The target was the phage XkdN-like protein from Acinetobacter: MSLINKFLEITEKPRFEVVEVEKLGKIGLRLLTIETRDEWLEAQKNDPKTAFPILMKNTVCDPDSGELVLQELETEQLRKLPAMVEKDLFSKICKANGIKTQVEAKQEEELKNSEAGQN

The starting binder was a nanobody, numbered here sequentially along its chain: EVQLLESGGGLVQPGGSLRLSCAASGFRFLHFSMSWVRQAPGKGPEWVSGISAIDDSTYYADSVKGRFTISRDNSKNTLYLQMNSLRAEDTAVYYCARQNVFNPDGGFDYRGQGTLVTVSS

Backbone model:
Amino acid sequence: MSLINKFLEITEKPRFEVVEVEKLGKIGLRLLTIETRDEWLEAQKNDPKTAFPILMKNTVCDPDSGELVLQELETEQLRKLPAMVEKDLFSKICKANGIKTQVEAKQEEELKNSEAGQN
Amino acid sequence: EVQLLESGGGLVQPGGSLRLSCAASGFRFLHFSMSWVRQAPGKGPEWVSGISAIDDSTYYADSVKGRFTISRDNSKNTLYLQMNSLRAEDTAVYYCARQNVFNPDGGFDYRGQGTLVTVSS
């Protein structure tokens, strides 16, 4: 199989994992793409209250078919999700995408100051 | 507007305790991993402790393990560092720092202005 065909295979058929989420039960989680990761990052910068709704719309899917299921809900409706469920869902989205839990910074690196702390 | 405001620093004797707080605003706190980083006079930054947004797992530098405890209260948008059995080498400005877990470089994108901890006999 050519490299081009391998590329098209992984980009044309979205992958998803099936997880159990508190209060929601069994759901599918589509893996993020460069595009959907960037949408989340941009929303966090521009309109933070929309960030998690966007993440949910791009990842939460039917556990059997992998079809996205939250596209028709509005941000206001999605934001009614209980915060405990929000936390569990966020954790599982990160884990499905291979995000490591380790938190550490190099001693030699200078940390950026908070940009929002300008007075 | 992202803000991280540290407090709770002060002068303490060796063997004493302090509790640092970091008040966060301008972002959804629970989606970000958080760390404490310190900088002693004349030295570079040193990572102290972190807590993962993913599963709340906690991590510590060897120099503070067993003496310091990181925690967070997502309902109050506040990060904490309980520091026990303080030593002179713990003297530093302590900063809280934020990490976006989807950032592939794993770096911190914001830190506060810090709170001074002085451990002096």

All structures and effects on binding were computed estimates, and none was tested in the laboratory.

With the first substitution, D56->S in the binder's CDR2, the complex was predicted to be about as tightly bound as before. The aspartate had formed a salt bridge with target K87, and serine made a hydrogen bond there instead. The binder shifted and added contacts with target T101, G117 and Q118. A neutral polar partner for the lysine apparently sufficed. The starting design remained the reference, the best design so far.

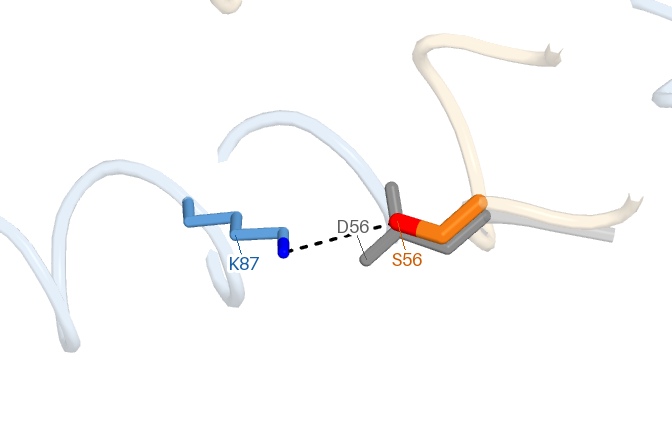
Binder D56->S beside target K87, with the old side chain gray, the new one orange and the target blue. Only one of the repeated predictions is pictured each time, with dashes for its possible hydrogen bonds; the text counts only contacts that most of the models share.

For predicted binding, L30->D in CDR1 with F102->M in CDR3 was very harmful. L30 had rested against target E86, while aspartate found no lasting partner. F102 had nestled among target L32, W40, F90, C94 and I99, a largely hydrophobic group, whereas methionine reached only R37, W40 and I99. The salt bridge to target K87 also went. Either substitution could have been responsible.

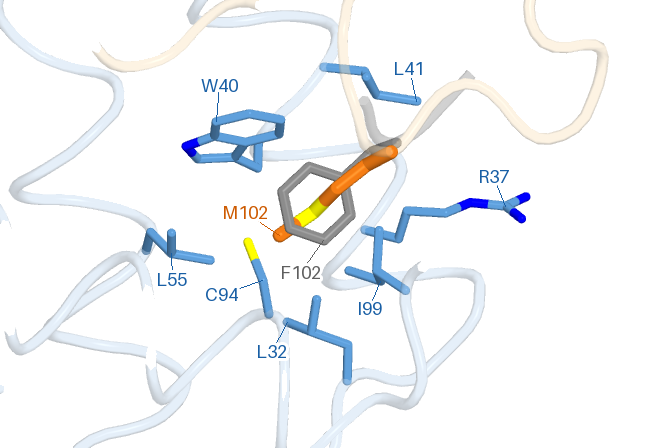
Binder F102->M among target residues including R37, W40 and I99.

Introduced into CDR1, R28->D was roughly neutral for modeled binding. A salt bridge with target E86 gave way to two negative charges close together, normally a poor trade. New contacts from binder H31 to E86, and from binder S52 to the backbone of target T101, may have compensated.

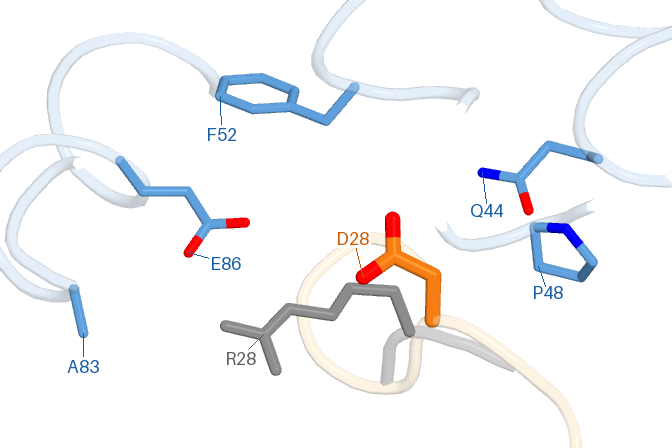
Binder R28->D near target F52, A83 and E86.

Against the reference, F32->Q in CDR1 with D109->W in CDR3 was computed to be far worse. F32 had lain against target Q44, and D109 had lacked a stable contact. The variant could not be placed reliably on the target, so the cost of removing one aromatic ring could not be separated from that of adding another.

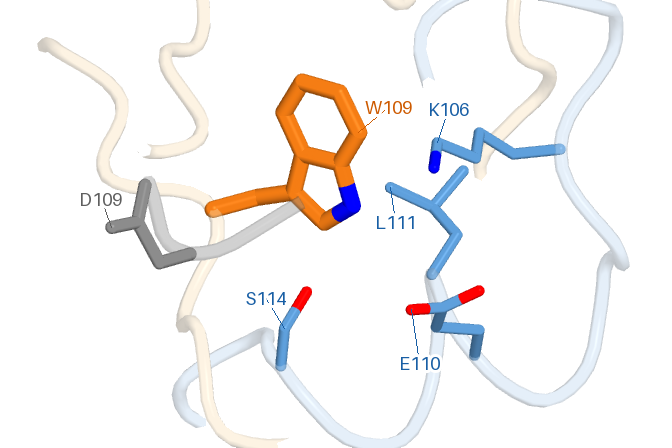
Binder D109->W with target K106, E110, L111 and S114.

With S57->D in CDR2 and F102->L in CDR3, the modeled complex seemed about as tightly bound. Position 57 lost its faint contact with target T101. Leucine kept target L32, W40 and I99 but let go of F90 and C94, and the binder shifted. A smaller hydrophobic residue thus looked tolerable at 102, at least in this pairing. Neither substitution was kept.

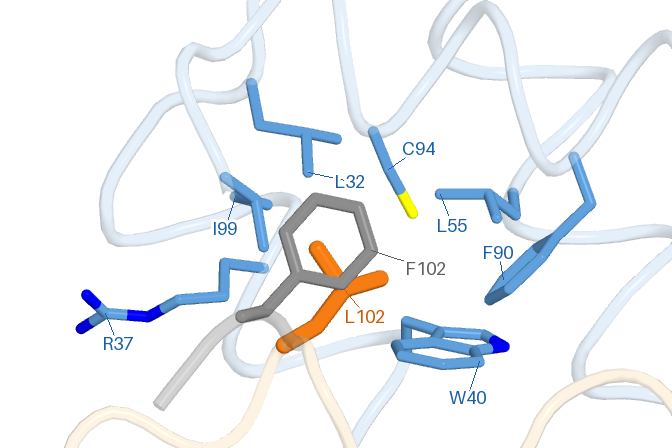
Binder F102->L among target residues including L32, W40, F90 and I99.

For binding to the target, S52->T in CDR2 was predicted to be harmful. Serine had sat snugly against target T101, but threonine only grazed V103 and Q107 as the binder moved. The extra methyl group may have been too much for this spot.

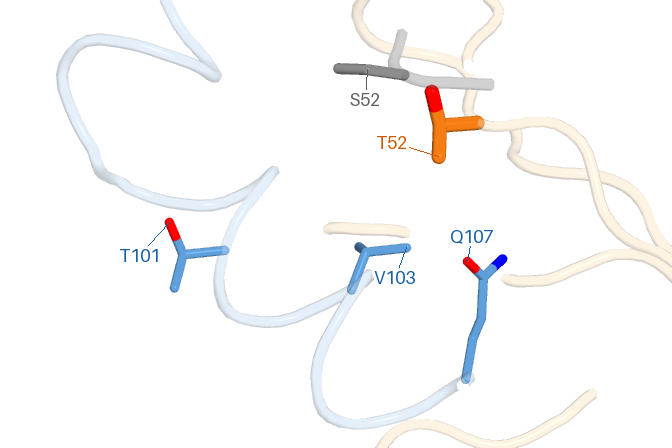
Binder S52->T with target T101, V103 and Q107.

Introduced into CDR1, R28->N was a setback for computed binding. The salt bridge became glancing contacts with target P48, F52 and E86. Binder L30 gained target K87, but binder V101 and F102 both lost target F90. Since aspartate had been tolerated here, the missing positive charge was an insufficient explanation, and the lost hydrophobic packing may have mattered more.

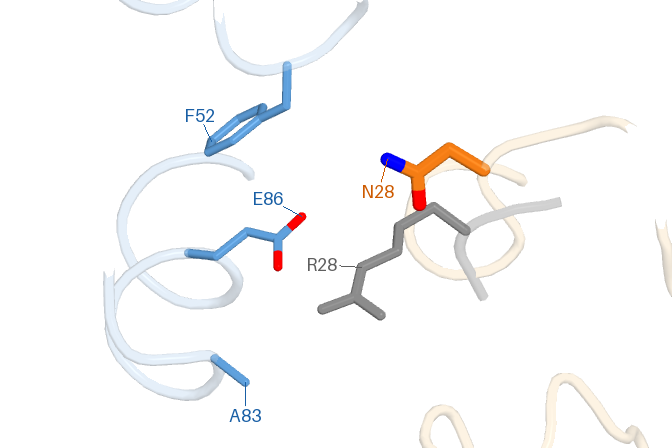
Binder R28->N near target F52, A83 and E86.

Compared with the reference, P104->S in CDR3 was predicted to bind better. Proline had only brushed target R37, and serine had no steady partner. The gains lay elsewhere, in hydrogen bonds from binder N100 to target Q44 and from binder S52 to the backbone of target T101. Removing proline's backbone constraint may have let the loop settle. This design became the reference.

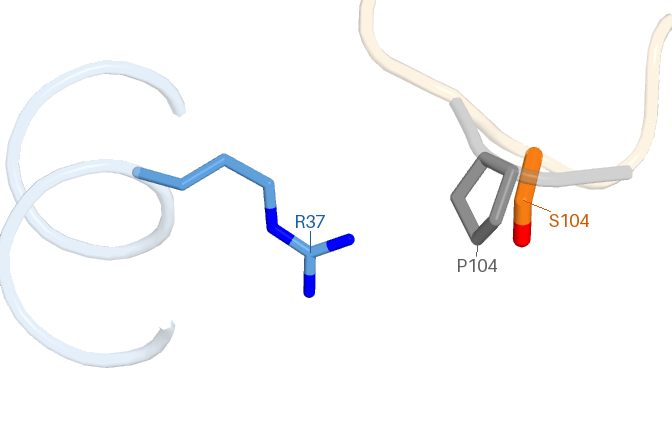
Binder P104->S beside target R37.

With F102->P and Y110->V, both in CDR3, the modeled complex seemed more loosely bound. Proline met only target W40 and L41, abandoning most of the surface the phenylalanine had covered, and valine lost the tyrosine's contact with target Q118. The binder shifted, and the hydrogen bonds gained in the previous step disappeared. Both substitutions removed packing, so neither could be singled out.

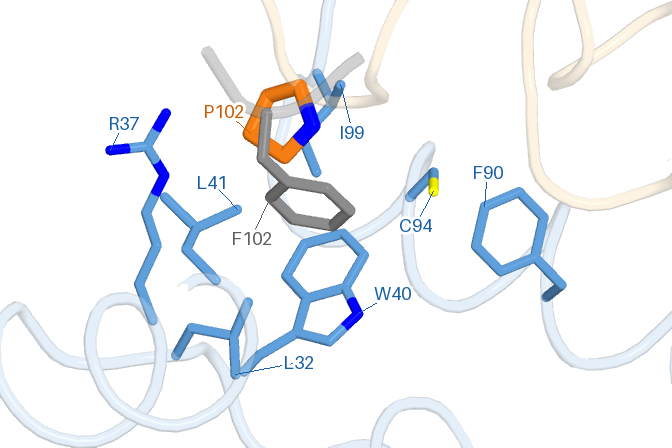
Binder F102->P among target residues including W40, L41, F90 and I99.

For predicted binding, D56->I in CDR2 was severely harmful. The salt bridge to target K87 was no longer possible, and no trustworthy arrangement of the complex emerged. Unlike aspartate or serine, isoleucine offered the lysine no hydrogen bond, which suggested that this position needed a polar side chain.

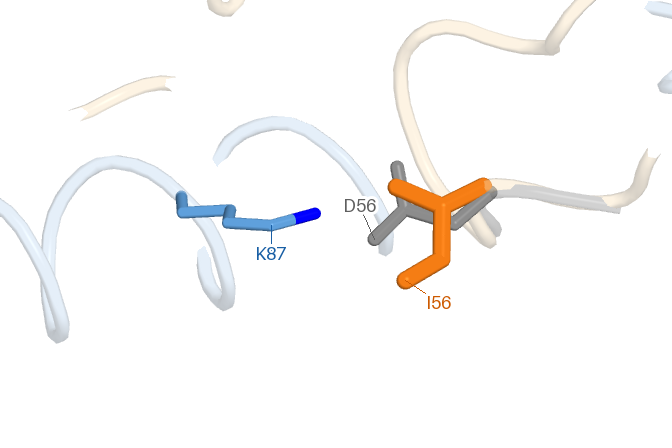
Binder D56->I beside target K87, with the variant laid onto the earlier design's pose.

Introduced together into CDR3, F102->L and D105->S were an improvement for modeled binding. Leucine held target R37, W40 and I99, gave up L32, F90 and C94, and added L41. Position 105 had no persistent contact before or after. Leucine's fit or the removal of a negative charge might have helped, but the earlier, neutral step with leucine differed in both partner substitution and background, so the credit stayed with the pair. Both joined P104->S in the new reference.

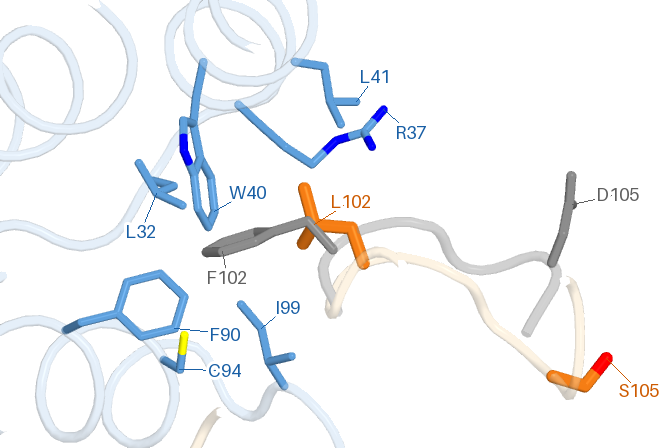
Binder F102->L and D105->S with target residues including R37, W40, L41 and I99.

Against that reference, S52->M in CDR2 with Y110->K in CDR3 was computed to be far worse. S52 had fitted against target T101 and hydrogen bonded to its backbone, while Y110 had skimmed target Q118 and N119. The variant had no dependable placement. Crowding at 52 would have matched the threonine result, although Y110 had also been replaced in an earlier losing pair.

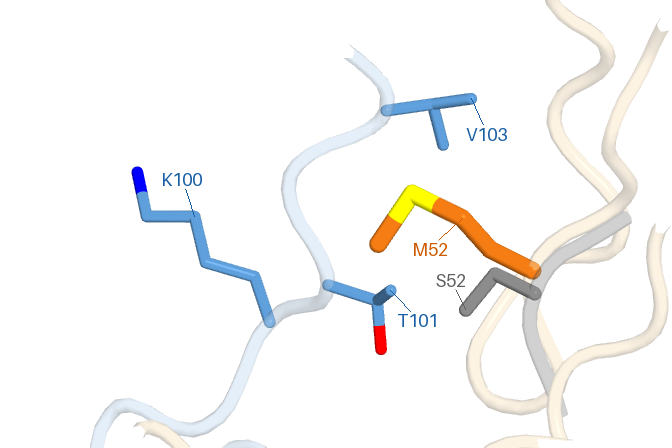
Binder S52->M with target K100, T101 and V103.

With V101->L and F108->P in CDR3, the predicted complex seemed about as tightly bound. Position 101 moved from target F90 and I99 to W40 and Q44, and position 108 lost target A105 and L111. As the binder shifted, its framework residues V37 and W47 lost packing, while its S33 gained target T101 and V103 and a hydrogen bond to E104. Gains and losses apparently balanced, and the reference stood.

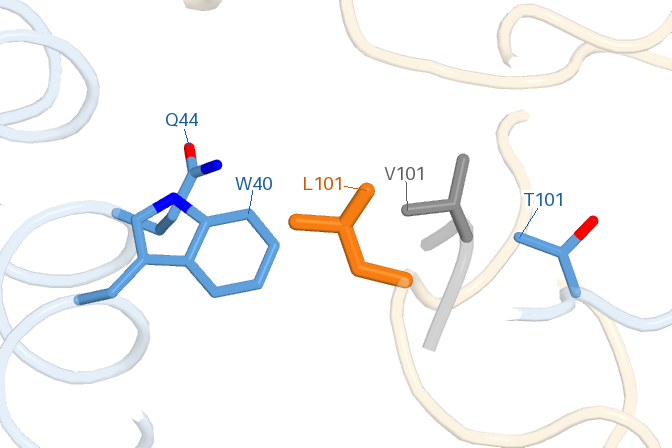
Binder V101->L near target W40, Q44 and T101, with the old binder laid onto the new pose.

For binding to the target, S104->M in CDR3 was predicted to be harmful. Methionine leaned on target R37, where serine had made no steady contact, but binder L102 lost target L41. The larger side chain may have gained its contact at its neighbor's expense.

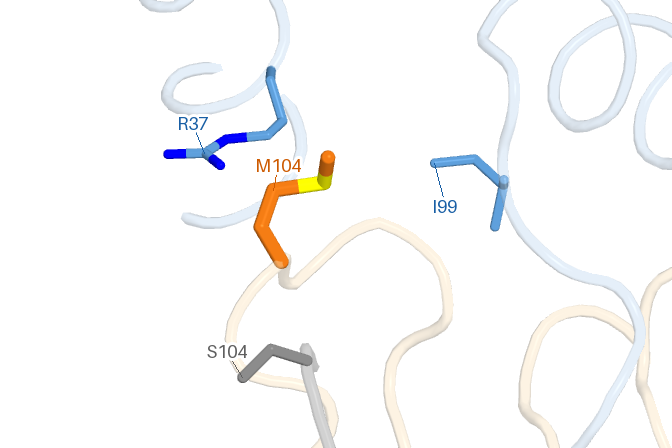
Binder S104->M with target R37 and I99.

Introduced into CDR1, S33->G was a major setback for computed binding. Serine had only grazed target V103, and losing that hardly explained the result. The binder moved, however, parting its W47 from target E104 and A105 and loosening its S52 from target T101. Glycine's flexibility may have unsettled the loop.

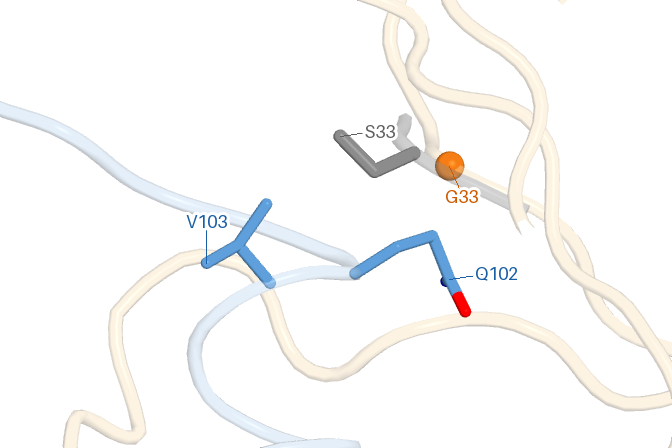
Binder S33->G near target Q102 and V103.

Relative to the reference, D55->T in CDR2 was predicted to bind worse. Aspartate had lightly touched target K95 and T101. Threonine formed a hydrogen bond to target E104, but binder S52 lost its packing against T101. That loss, or the removal of a negative charge near the lysine, may have outweighed the new bond.

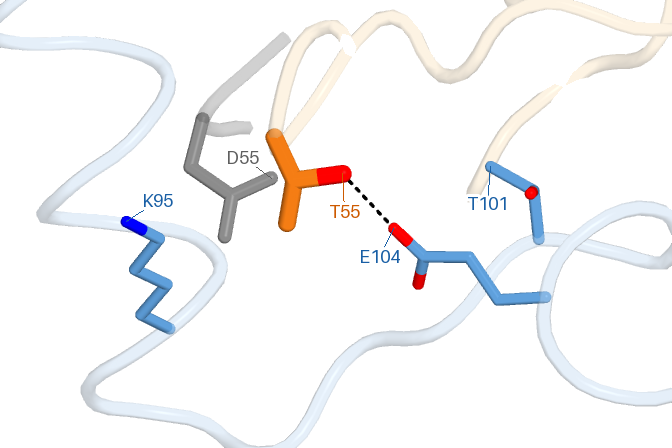
Binder D55->T with target K95, T101 and E104.

With N100->G in CDR3, the modeled complex seemed much more loosely bound. The hydrogen bond to target Q44 vanished, leaving glycine in marginal contact with target T101. The binder shifted, and its V37, V101 and L102 lost target L111, I99 and W40, respectively. Asparagine had probably helped hold the hydrophobic part of the loop in place.

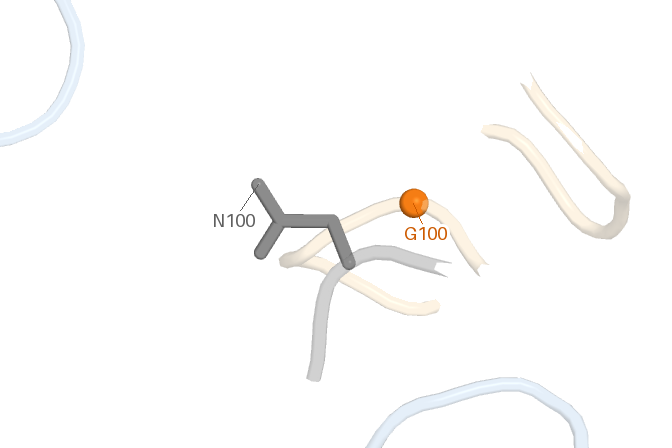
Binder N100->G, with the old binder laid onto the new pose.

The best design overall carried P104->S, F102->L and D105->S. It was predicted to bind better than the start, with moderate confidence in its modeled interface.

Its sequence was: EVQLLESGGGLVQPGGSLRLSCAASGFRFLHFSMSWVRQAPGKGPEWVSGISAIDDSTYYADSVKGRFTISRDNSKNTLYLQMNSLRAEDTAVYYCARQNVLNSSGGFDYRGQGTLVTVSS

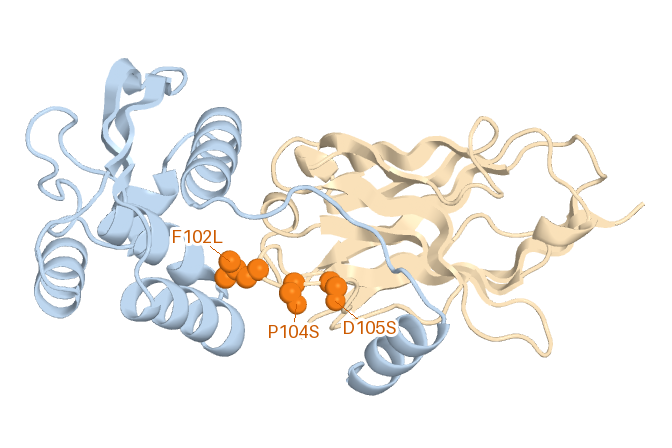
The whole final complex, with the target pale blue, the binder pale orange and the side chains that differ from the start as orange spheres.

Taken together, the predictions favored a CDR3 with hydrophobic side chains at 101 and 102, facing target W40, L41, F90 and I99, next to an asparagine at 100 that hydrogen bonded to target Q44. They preferred serine to proline or methionine at binder position 104, and favored serine at 105 in company with leucine at 102.

In CDR2, they favored a small serine at 52 against target T101, aspartate over threonine at 55, and a polar partner for target K87 at 56. Binder I54 and Y59 also carried the interface around target T101, as did binder H31 at target E86 and framework residues V37, P45 and W47 between target V103 and L111, though none of these was varied. Binder position 28 accepted arginine or aspartate more readily than asparagine.

The predictions argued against glycine at binder positions 33 and 100, extra bulk at 52 and isoleucine at 56, as well as the pairs that put methionine or proline at 102. They tended to favor preserving the existing packing over adding a single contact that disturbed it.